Nanobody recognition of 7,8-dihydroneopterin aldolase

An arginine on a short helix was the most distinctive residue of this site on 7,8-dihydroneopterin aldolase, offering a charged tip and a long aliphatic stem among proline, glutamine and valine neighbours. All structures and binding effects described here were computed, and none was tested by experiment.

Target sequence: MIVKQSKILLNNLRFHAFHGVLPQERVVGNDYVVSLDIACDLAKAMQSDDVGDTLNYAEVYQVVAAEMNEPCNLLEFLAGRMGSRLLETFPQIDELTLRIVKHNPPMGADCDGAGVEVHLINDKTELQTSVLS

Starting nanobody: QVQLQESGGGLVQAGGSLRLSCTTSGFTDRILADSWFRQAPGEEREFVGAINWDDGSTDYADSVKGRFTISRDNAKNTFYLQMNSLKTEDTAVYYCARPGIDSEYRHKLVWGQGTQVTVSS

Computed backbone of the complex, before any changes:
């Protein structure tokens, strides 16, 4: 058996947070739903049954929660910041789909929510450290 | 630490006007907005309105739109709630509050002690 692709899913994580530019958003906050679709190699954990061989989604959640607790103006910026910190913290992530939805946004529209979704590839660009002689 | 103190509450007849002041002092890492809340006896504390720190834009609860106005005077470290066309249902303890970000990047509201507004018929 060969594992061609594997993913870890964190579906519909719920937060109350204070992102946005409107005064009421910054004081009272909004409810958010964050979803992650994480492409990473699970083949070792599938054979070993060892928690050390997989991506710990509780640790992933803690990074997401920390990002949601730091207010910013735009959901686009939040998605970029959260994505960067996830890929930096968990180098084993190959690809990440991140969706952030603000429910009942104070924008005058009658809608259930508005949000952003980004699909990120971990290009694993490494900084070449020069050795001085 | 940010400290907030309300003043200007009192007794006023329905249809009248009243201006509340909130004097601020202390340091904060980042100020997001300045706001007013109110709490009638036996009810939850409710949002009245807010003014953004950076651009001065304002939001108000539907129940007070068109009657209440928030402004600020940074030279005096004070922001205000102008209440016009007061109704008996506006009777409450009014609180000023300032959301900020603490050194651990957590949203935190700092509250004043409250001032009583009583609107008589």
């Amino acid at each position: 058996m060969i594992v061609k692709q594997s993913k870890i899913l964190l579906n519909n994580l719920r937060f109350h947070a204070f992102h946005g530019v409107l005064p009421q958003e910054r004081v009272v906050g909004n409810d958010y739903v964050v979803s992650l679709d994480i492409a990473c190699d699970l083949a070792k954990a599938m054979q070993s049954d060892d928690v050390g061989d997989t991506l710990n989604y509780a640790e992933v959640y803690q990074v997401v929660a920390a990002e949601m607790n730091e207010p910013c103006n735009l959901l686009e910026f939040l998605a970029g910041r959260m994505g960067s910190r996830l890929l930096e913290t968990f180098p084993q992530i190959d690809e990440l789909t991140l969706r952030i939805v603000k429910h009942n946004p104070p924008m005058g529209a009658d809608c259930d929510g508005a949000g952003v979704e980004v699909h990120l590839i971990n290009d694993k660009t490494e900084l070449q450290t020069s050795v001085l002689s | 630490q940010v400290q907030l103190q309300e003043s200007g509450g009192g007794l006023v007849q329905a249809g009248g006007s009243l201006r509340l002041s909130c004097t601020t002092s202390g340091f904060t890492d980042r100020i997001l907005a300045d706001s007013w809340f109110r709490q009638a006896p036996g009810e939850e504390r409710e949002f009245v309105g807010a003014i953004n720190w950076d651009d001065g834009s304002t939001d108000y609860a539907d129940s007070v739109k068109g009657r209440f106005t928030i402004s600020r005077d940074n030279a005096k470290n004070t922001f205000y709630l102008q209440m016009n066309s007061l109704k008996t249902e506006d009777t409450a303890v009014y609180y000023c509050a300032r959301p900020g970000i603490d050194s651990e990047y957590r949203h935190k509201l700092v509250w004043g002690q409250g001032t009583q507004v009583t609107v008589s018929s």

Residues were numbered sequentially along each chain, without an antibody numbering scheme. In the starting model, target Arg26 met all three binding loops of the nanobody: Leu32 from CDR1, Asn52 and Asp54 from CDR2, and His107 from CDR3. Binder Ala50 and Asp59 lay against target Pro23, while framework Phe37 and Phe47 together covered target Gln24, Val27 and Val28. Each round applied one or more swaps to the best nanobody so far, the incumbent.

In round 1, the predicted verdict on p.Ile51His was strongly detrimental. Ile51 in CDR2 had only grazed target Pro23, yet the variant could not be placed reliably on the target. Contacts did not explain the loss, although a polar ring may have disturbed the packing that supported the loop. The starting design remained the incumbent.

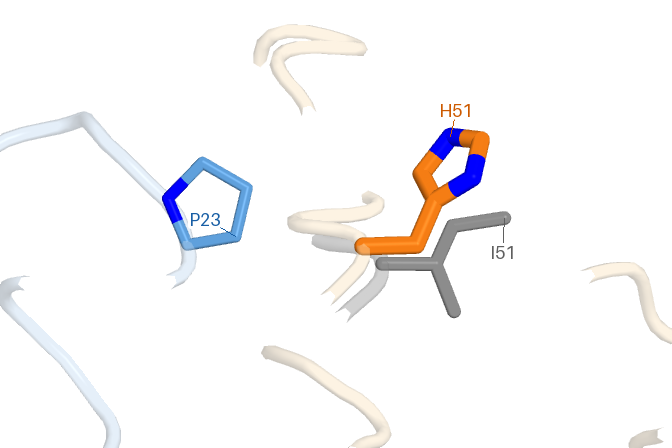
The p.Ile51His variant overlaid on the earlier pose near target Pro23, with the old side chain gray, the new one orange and the target blue. Throughout, dashed lines are the polar contacts of just the one model drawn; the discussion ignores those that don't recur across predictions.

Following p.Ser57Asp and p.His107Arg in round 2, the target was expected to be bound better than by the incumbent. In CDR2, Asp57 rested against target Pro23, which serine had scarcely reached. In CDR3, Arg107 kept the contact with target Phe18 and gave up histidine's hydrogen bond to the Arg26 backbone. It reached instead to target Asn69 and Pro71, hydrogen bonding with Asn69 and forming a salt bridge with Glu70. The backbone of binder Tyr105 also bonded to Asn69. The wider footprint plausibly helped, though neither swap could be credited alone. Both were carried forward.

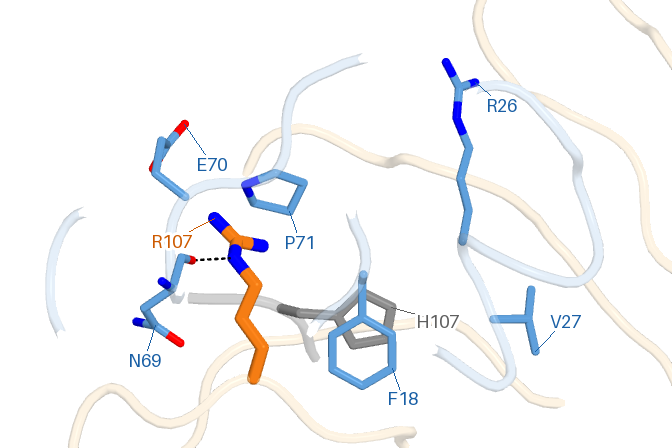
The p.His107Arg swap with target Phe18, Arg26, Asn69, Glu70 and Pro71.

In round 3, p.Asn52Lys within CDR2 was predicted to disfavor binding severely. Asn52 had fitted against target Pro23 and Arg26, hydrogen bonding to that arginine and to the Val21 backbone. The lysine variant found no dependable pose and was dropped. A longer, positive side chain probably suited neither the space nor the neighbouring charge.

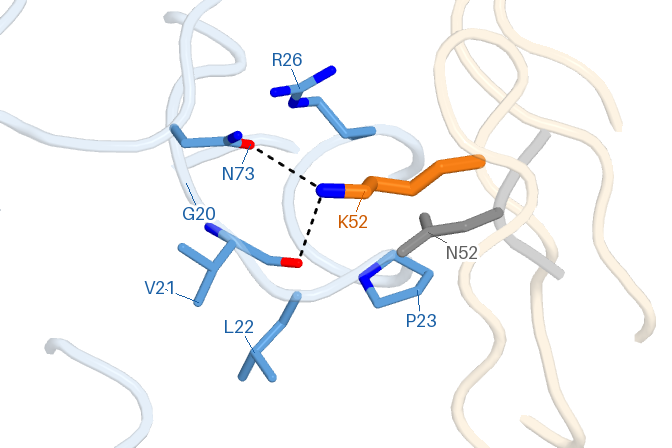
The p.Asn52Lys swap beside target Val21, Pro23 and Arg26.

With p.Leu32Tyr and p.Thr58Tyr in place in round 4, modelled binding was far weaker than for the incumbent. Binder Leu32 had by then been leaning on target Pro71, while Thr58 in CDR2 hardly met Pro23. The variant's placement was uncertain, and either bulky ring could have been responsible. Neither was kept.

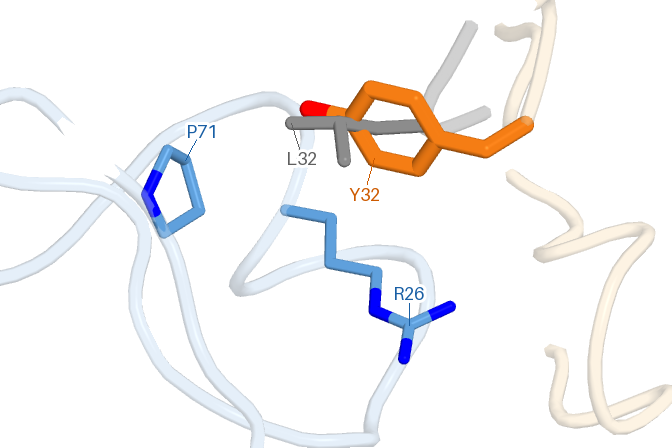
The p.Leu32Tyr swap overlaid on the earlier pose, with target Arg26 and Pro71.

The round 5 variant, carrying p.Leu32Asp and p.Leu109Met, was predicted to associate less readily than the incumbent. Binder residue 32 shifted from target Pro71 to Arg26 without forming a salt bridge, and Met109 in CDR3 touched Val27 as leucine had. Binder Arg107 exchanged its hydrogen bonding with target Asn69 for a bond to the Arg26 backbone, and binder Pro99 left Val27. A looser hold on the region around target Asn69 may have been the cost, and the pair was discarded.

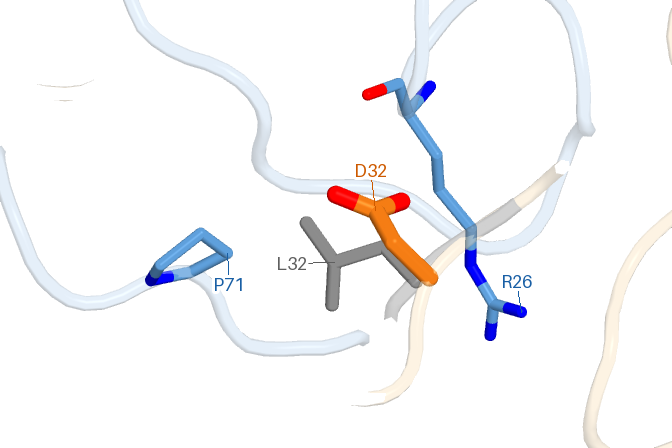
The p.Leu32Asp swap with target Arg26 and Pro71.

In round 6, the computed verdict on p.Arg30Lys was inconsequential. Arg30 in CDR1 had bonded to the backbone of target Pro71 at the start, but had no persistent partner in the incumbent. Lysine preserved the charge and likewise found none, so arginine stayed.

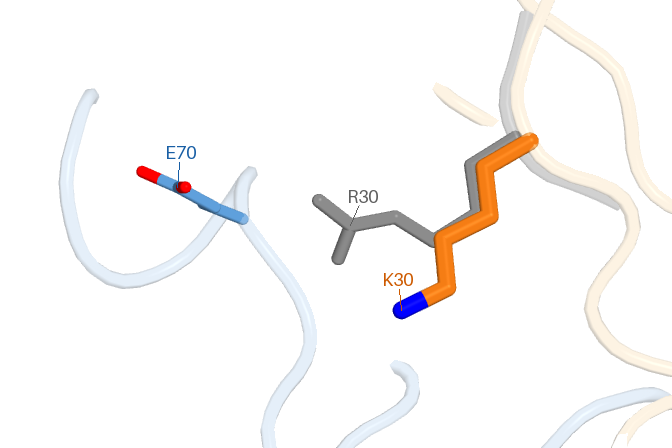
The p.Arg30Lys swap near target Glu70.

Following p.Ala50Trp in round 7, the target was expected to be bound far less well. The methyl group of Ala50 in CDR2 had sat directly against target Pro23. Tryptophan gave no convincing complex, presumably because its indole needed room that the target helix occupied. Alanine was retained.

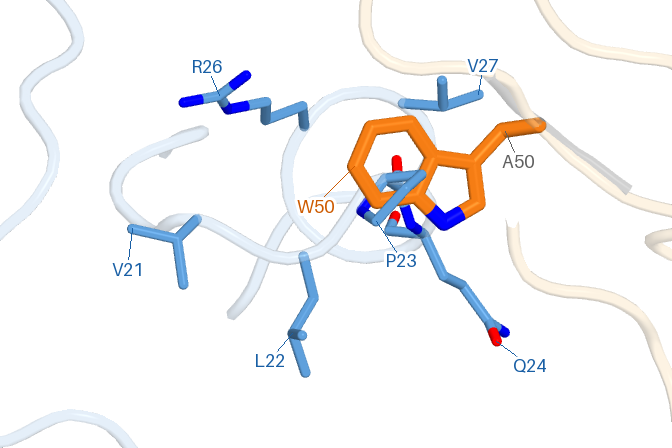
The p.Ala50Trp variant overlaid on the earlier pose, with target Pro23, Gln24, Arg26 and Val27.

In round 8, p.Asn52Asp within CDR2 strongly disfavored predicted binding. A negative charge beside target Arg26 might have seemed attractive, but no reliable pose emerged and the swap was rejected. Aspartate matched asparagine in size while lacking its amide hydrogen bond donor, which suggested that the bond to the target's Val21 backbone mattered.

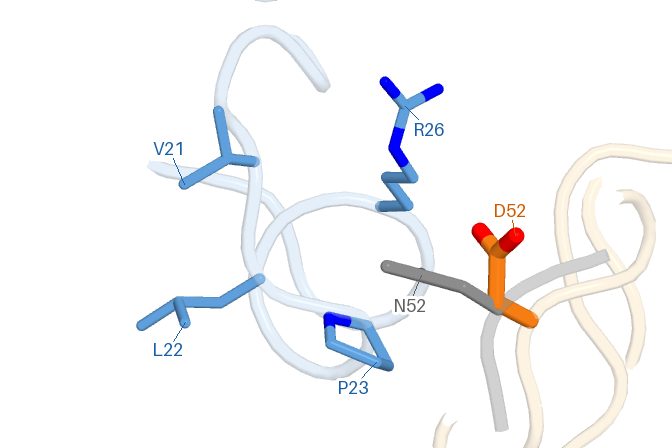
The p.Asn52Asp swap with target Val21, Leu22, Pro23 and Arg26.

With p.Leu32Ile in place in round 9, computed binding was far weaker. Leucine had contacted target Pro71, whereas its isomer left the binding arrangement unresolved. Branching closer to the backbone may have distorted CDR1, but the contacts did not account for so large an effect. Leucine stayed.

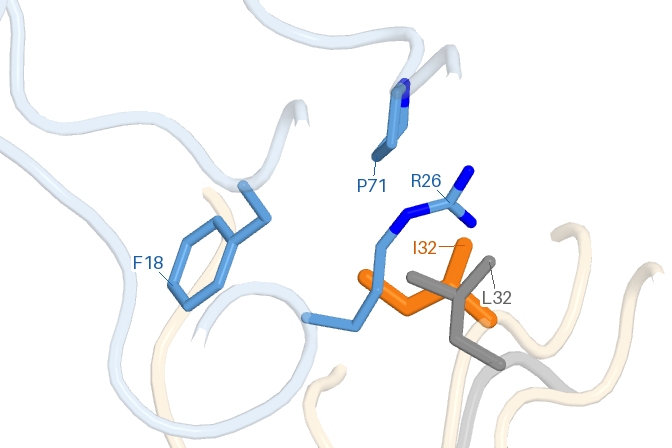
The p.Leu32Ile swap with target Phe18, Arg26 and Pro71.

The round 10 variant, combining p.Ala50Asn and p.Asn52Trp, was predicted to associate much less readily. Both swaps enlarged side chains that faced target Pro23, and tryptophan also removed the amide that had bonded to Val21 and Arg26. No trustworthy pose remained, perhaps through crowding as well as lost bonds, and the incumbent stood.

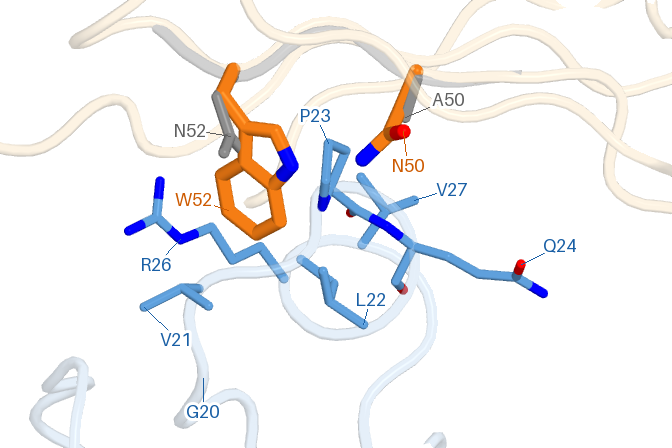
The p.Ala50Asn and p.Asn52Trp swaps overlaid on the earlier pose, with target Val21, Pro23, Arg26 and Val27.

In round 11, the predicted verdict on p.Arg107Tyr was beneficial. Tyr107 surrendered the salt bridge with target Glu70, but lay against Phe18 and Pro71 and hydrogen bonded to the Arg26 backbone, while its own backbone paired with that of Asn69. Binder Pro99 gained contact with target Arg26, and binder Ile101 with Pro71. Binder Tyr105 settled against Glu70 and lost its bond to Asn69, while binder Leu109 left Val27. An aromatic ring with a polar tip seemed well suited to bridging the two parts of the site, and this variant became the incumbent.

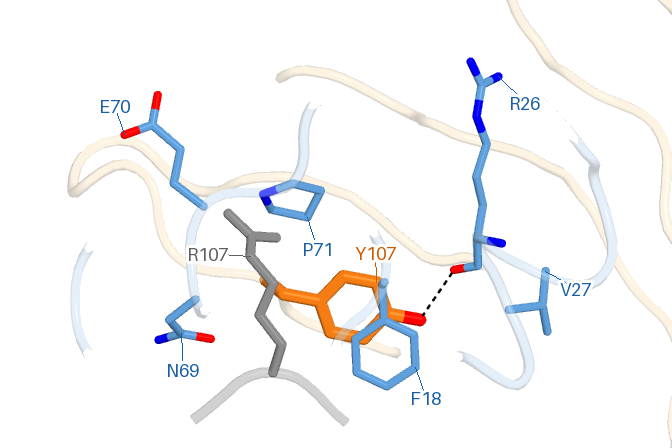
The p.Arg107Tyr swap among target Phe18, Arg26, Asn69, Glu70 and Pro71.

Following p.Pro99Ala and p.Tyr105Arg in round 12, the target was expected to be bound better still. In CDR3, Ala99 largely withdrew from target Arg26 and Val27, while Arg105 added a salt bridge to its position's contact with Glu70, despite the like charge of target Arg85 nearby. Binder Ala50 now reached Val27, and Tyr107 closed against Arg26. The gain could have come from the ion pair, from closer seating of the helix, or from both. The swaps were carried forward together.

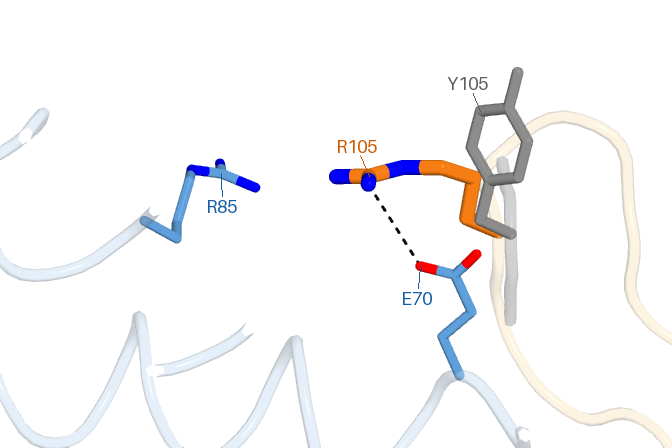
The p.Tyr105Arg swap with target Glu70 and Arg85.

In round 13, p.Asn52Asp and p.Arg105Gly within the binding loops were predicted to disfavor binding heavily. Asp52 lost the hydrogen bonds to target Val21 and Arg26, and Gly105 had no side chain to offer Glu70. Binder Asp54 also lost its salt bridge with Arg26, while binder Ala50 and Asp57 parted from Val27 and Pro23, respectively. Both ends of the interface appeared to loosen, and neither swap was kept.

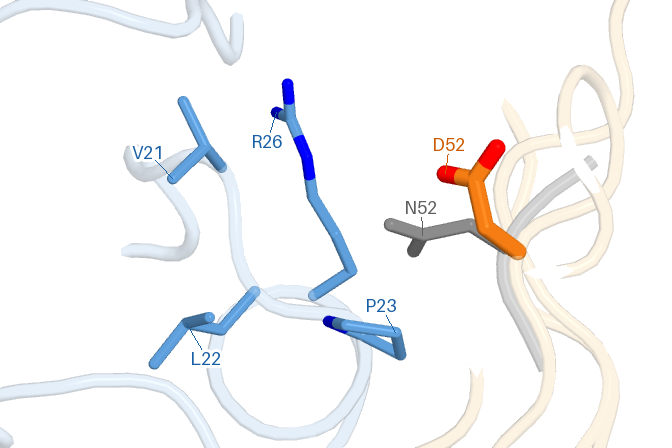
The p.Asn52Asp swap of the paired variant, with target Val21, Pro23 and Arg26.

With p.Asn52Asp alone in place in round 14, modelled binding was weaker than for the incumbent, which was retained. Asp52 merely brushed target Pro23. Binder Leu32 and Asp54 disengaged from target Arg26, and Ala50 from Val27, although Leu109 regained that valine. The milder loss than in round 13 implied that Arg105 was contributing. The revised CDR3 may also have cushioned a swap that had cost more in round 8.

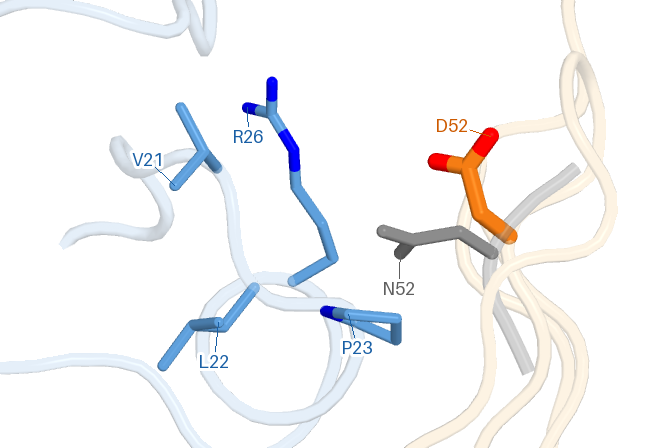
The lone p.Asn52Asp swap with target Val21, Pro23 and Arg26.

The round 15 variant, bearing p.Asp57Asn and p.Arg106Gln, was predicted to associate about as readily as the incumbent. Asn57 covered target Pro23 as aspartate had, suggesting that this contact needed no charge. Position 106 in CDR3 only skirted target Asn69 with either side chain. The incumbent was unchanged.

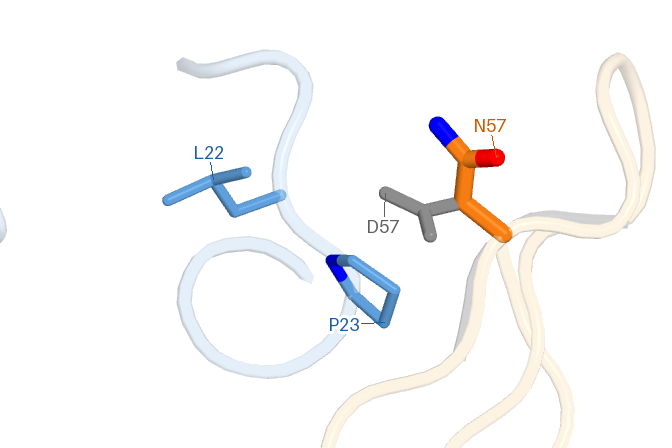
The p.Asp57Asn swap beside target Leu22 and Pro23.

In round 16, the computed verdict on p.Arg106Met was inconsequential. Methionine, like arginine and glutamine, made only glancing contact with target Asn69, consistent with a peripheral position that tolerated varied chemistry. Arg106 stayed.

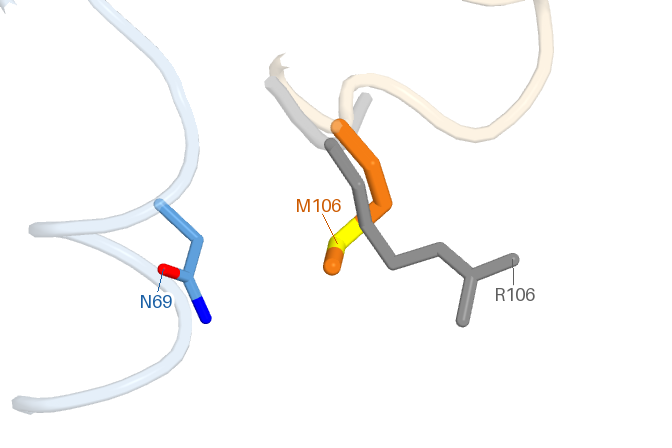
The p.Arg106Met swap near target Asn69.

Following p.Ala33Asp in round 17, the target was expected to be bound far worse. Ala33 in CDR1 had scarcely touched target Arg26 and Val27, whereas aspartate pressed on Pro23 and Arg26 and formed a salt bridge with the latter. However, binder Leu32 lost Arg26, Ala50 lost Val27, and Asn52 lost its bond to the target's Val21 backbone. The new ion pair apparently disrupted a more valuable arrangement, and alanine was kept.

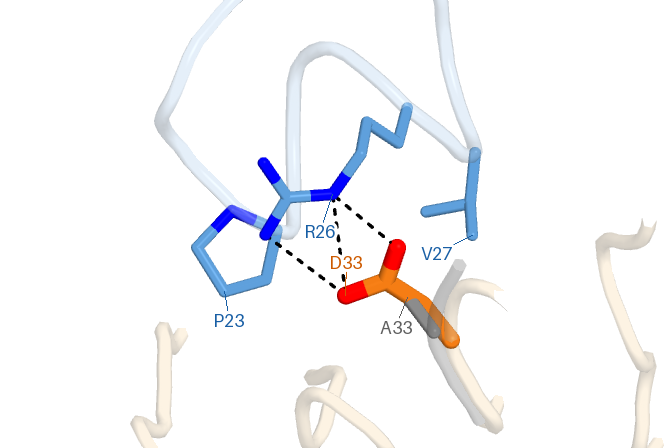
The p.Ala33Asp swap with target Pro23, Arg26 and Val27.

In round 18, p.Asp54Ser and p.Tyr107Arg within the binding loops disfavored predicted binding. Serine could not maintain the salt bridge with target Arg26. Arg107 still touched target Phe18 and bonded to the Val27 backbone, but lacked tyrosine's contacts with Arg26, Asn69 and Pro71. Binder Leu32 left Pro71, and Ala99 replaced Ala50 against Val27. Either swap could have contributed to the loss, and both were rejected.

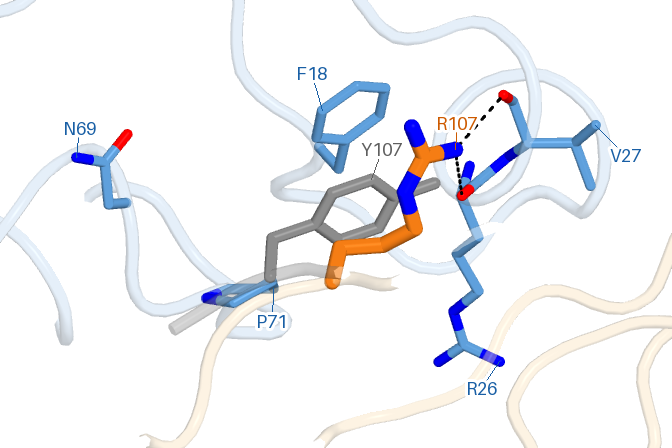
The p.Tyr107Arg swap with target Phe18, Arg26, Val27, Asn69 and Pro71.

The best design overall was therefore the incumbent from round 12, which was predicted to bind far better than the start and had a confidently modelled interface. Its net changes were p.Ser57Asp, p.Pro99Ala, p.Tyr105Arg and p.His107Tyr.

Final nanobody: QVQLQESGGGLVQAGGSLRLSCTTSGFTDRILADSWFRQAPGEEREFVGAINWDDGDTDYADSVKGRFTISRDNAKNTFYLQMNSLKTEDTAVYYCARAGIDSERRYKLVWGQGTQVTVSS

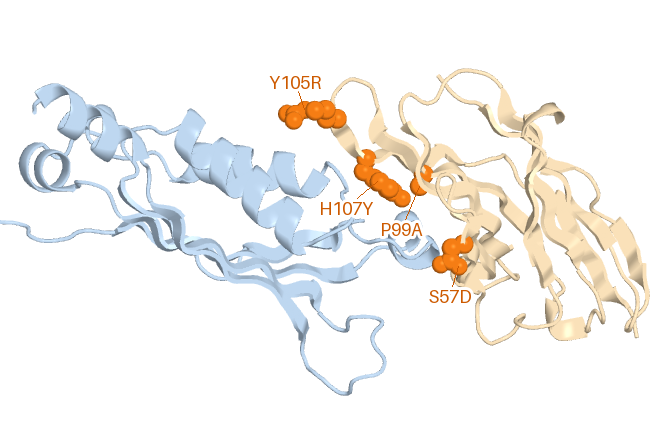
The whole final complex, with the target pale blue, the binder pale orange and the side chains that differ from the start as orange spheres.

The predictions favored a binder that surrounded target Arg26 with an amide at position 52, a carboxylate at 54, leucine at 32 and tyrosine at 107, the last two also reaching target Pro71. They favored small side chains at binder positions 33 and 50, close to the target helix, and arginine at 105, facing target Glu70. Binder Ser35, Phe37, Phe47 and Asp59 covered the helix but were never varied, while positions 30, 57 and 106 tolerated the alternatives tried. The changes to avoid were bulk at 50, histidine at 51, and replacement of Asn52 or Leu32 even by close relatives. Extra acidic residues around target Arg26 were also disfavored, apparently because the existing fit was worth more than another opposite charge.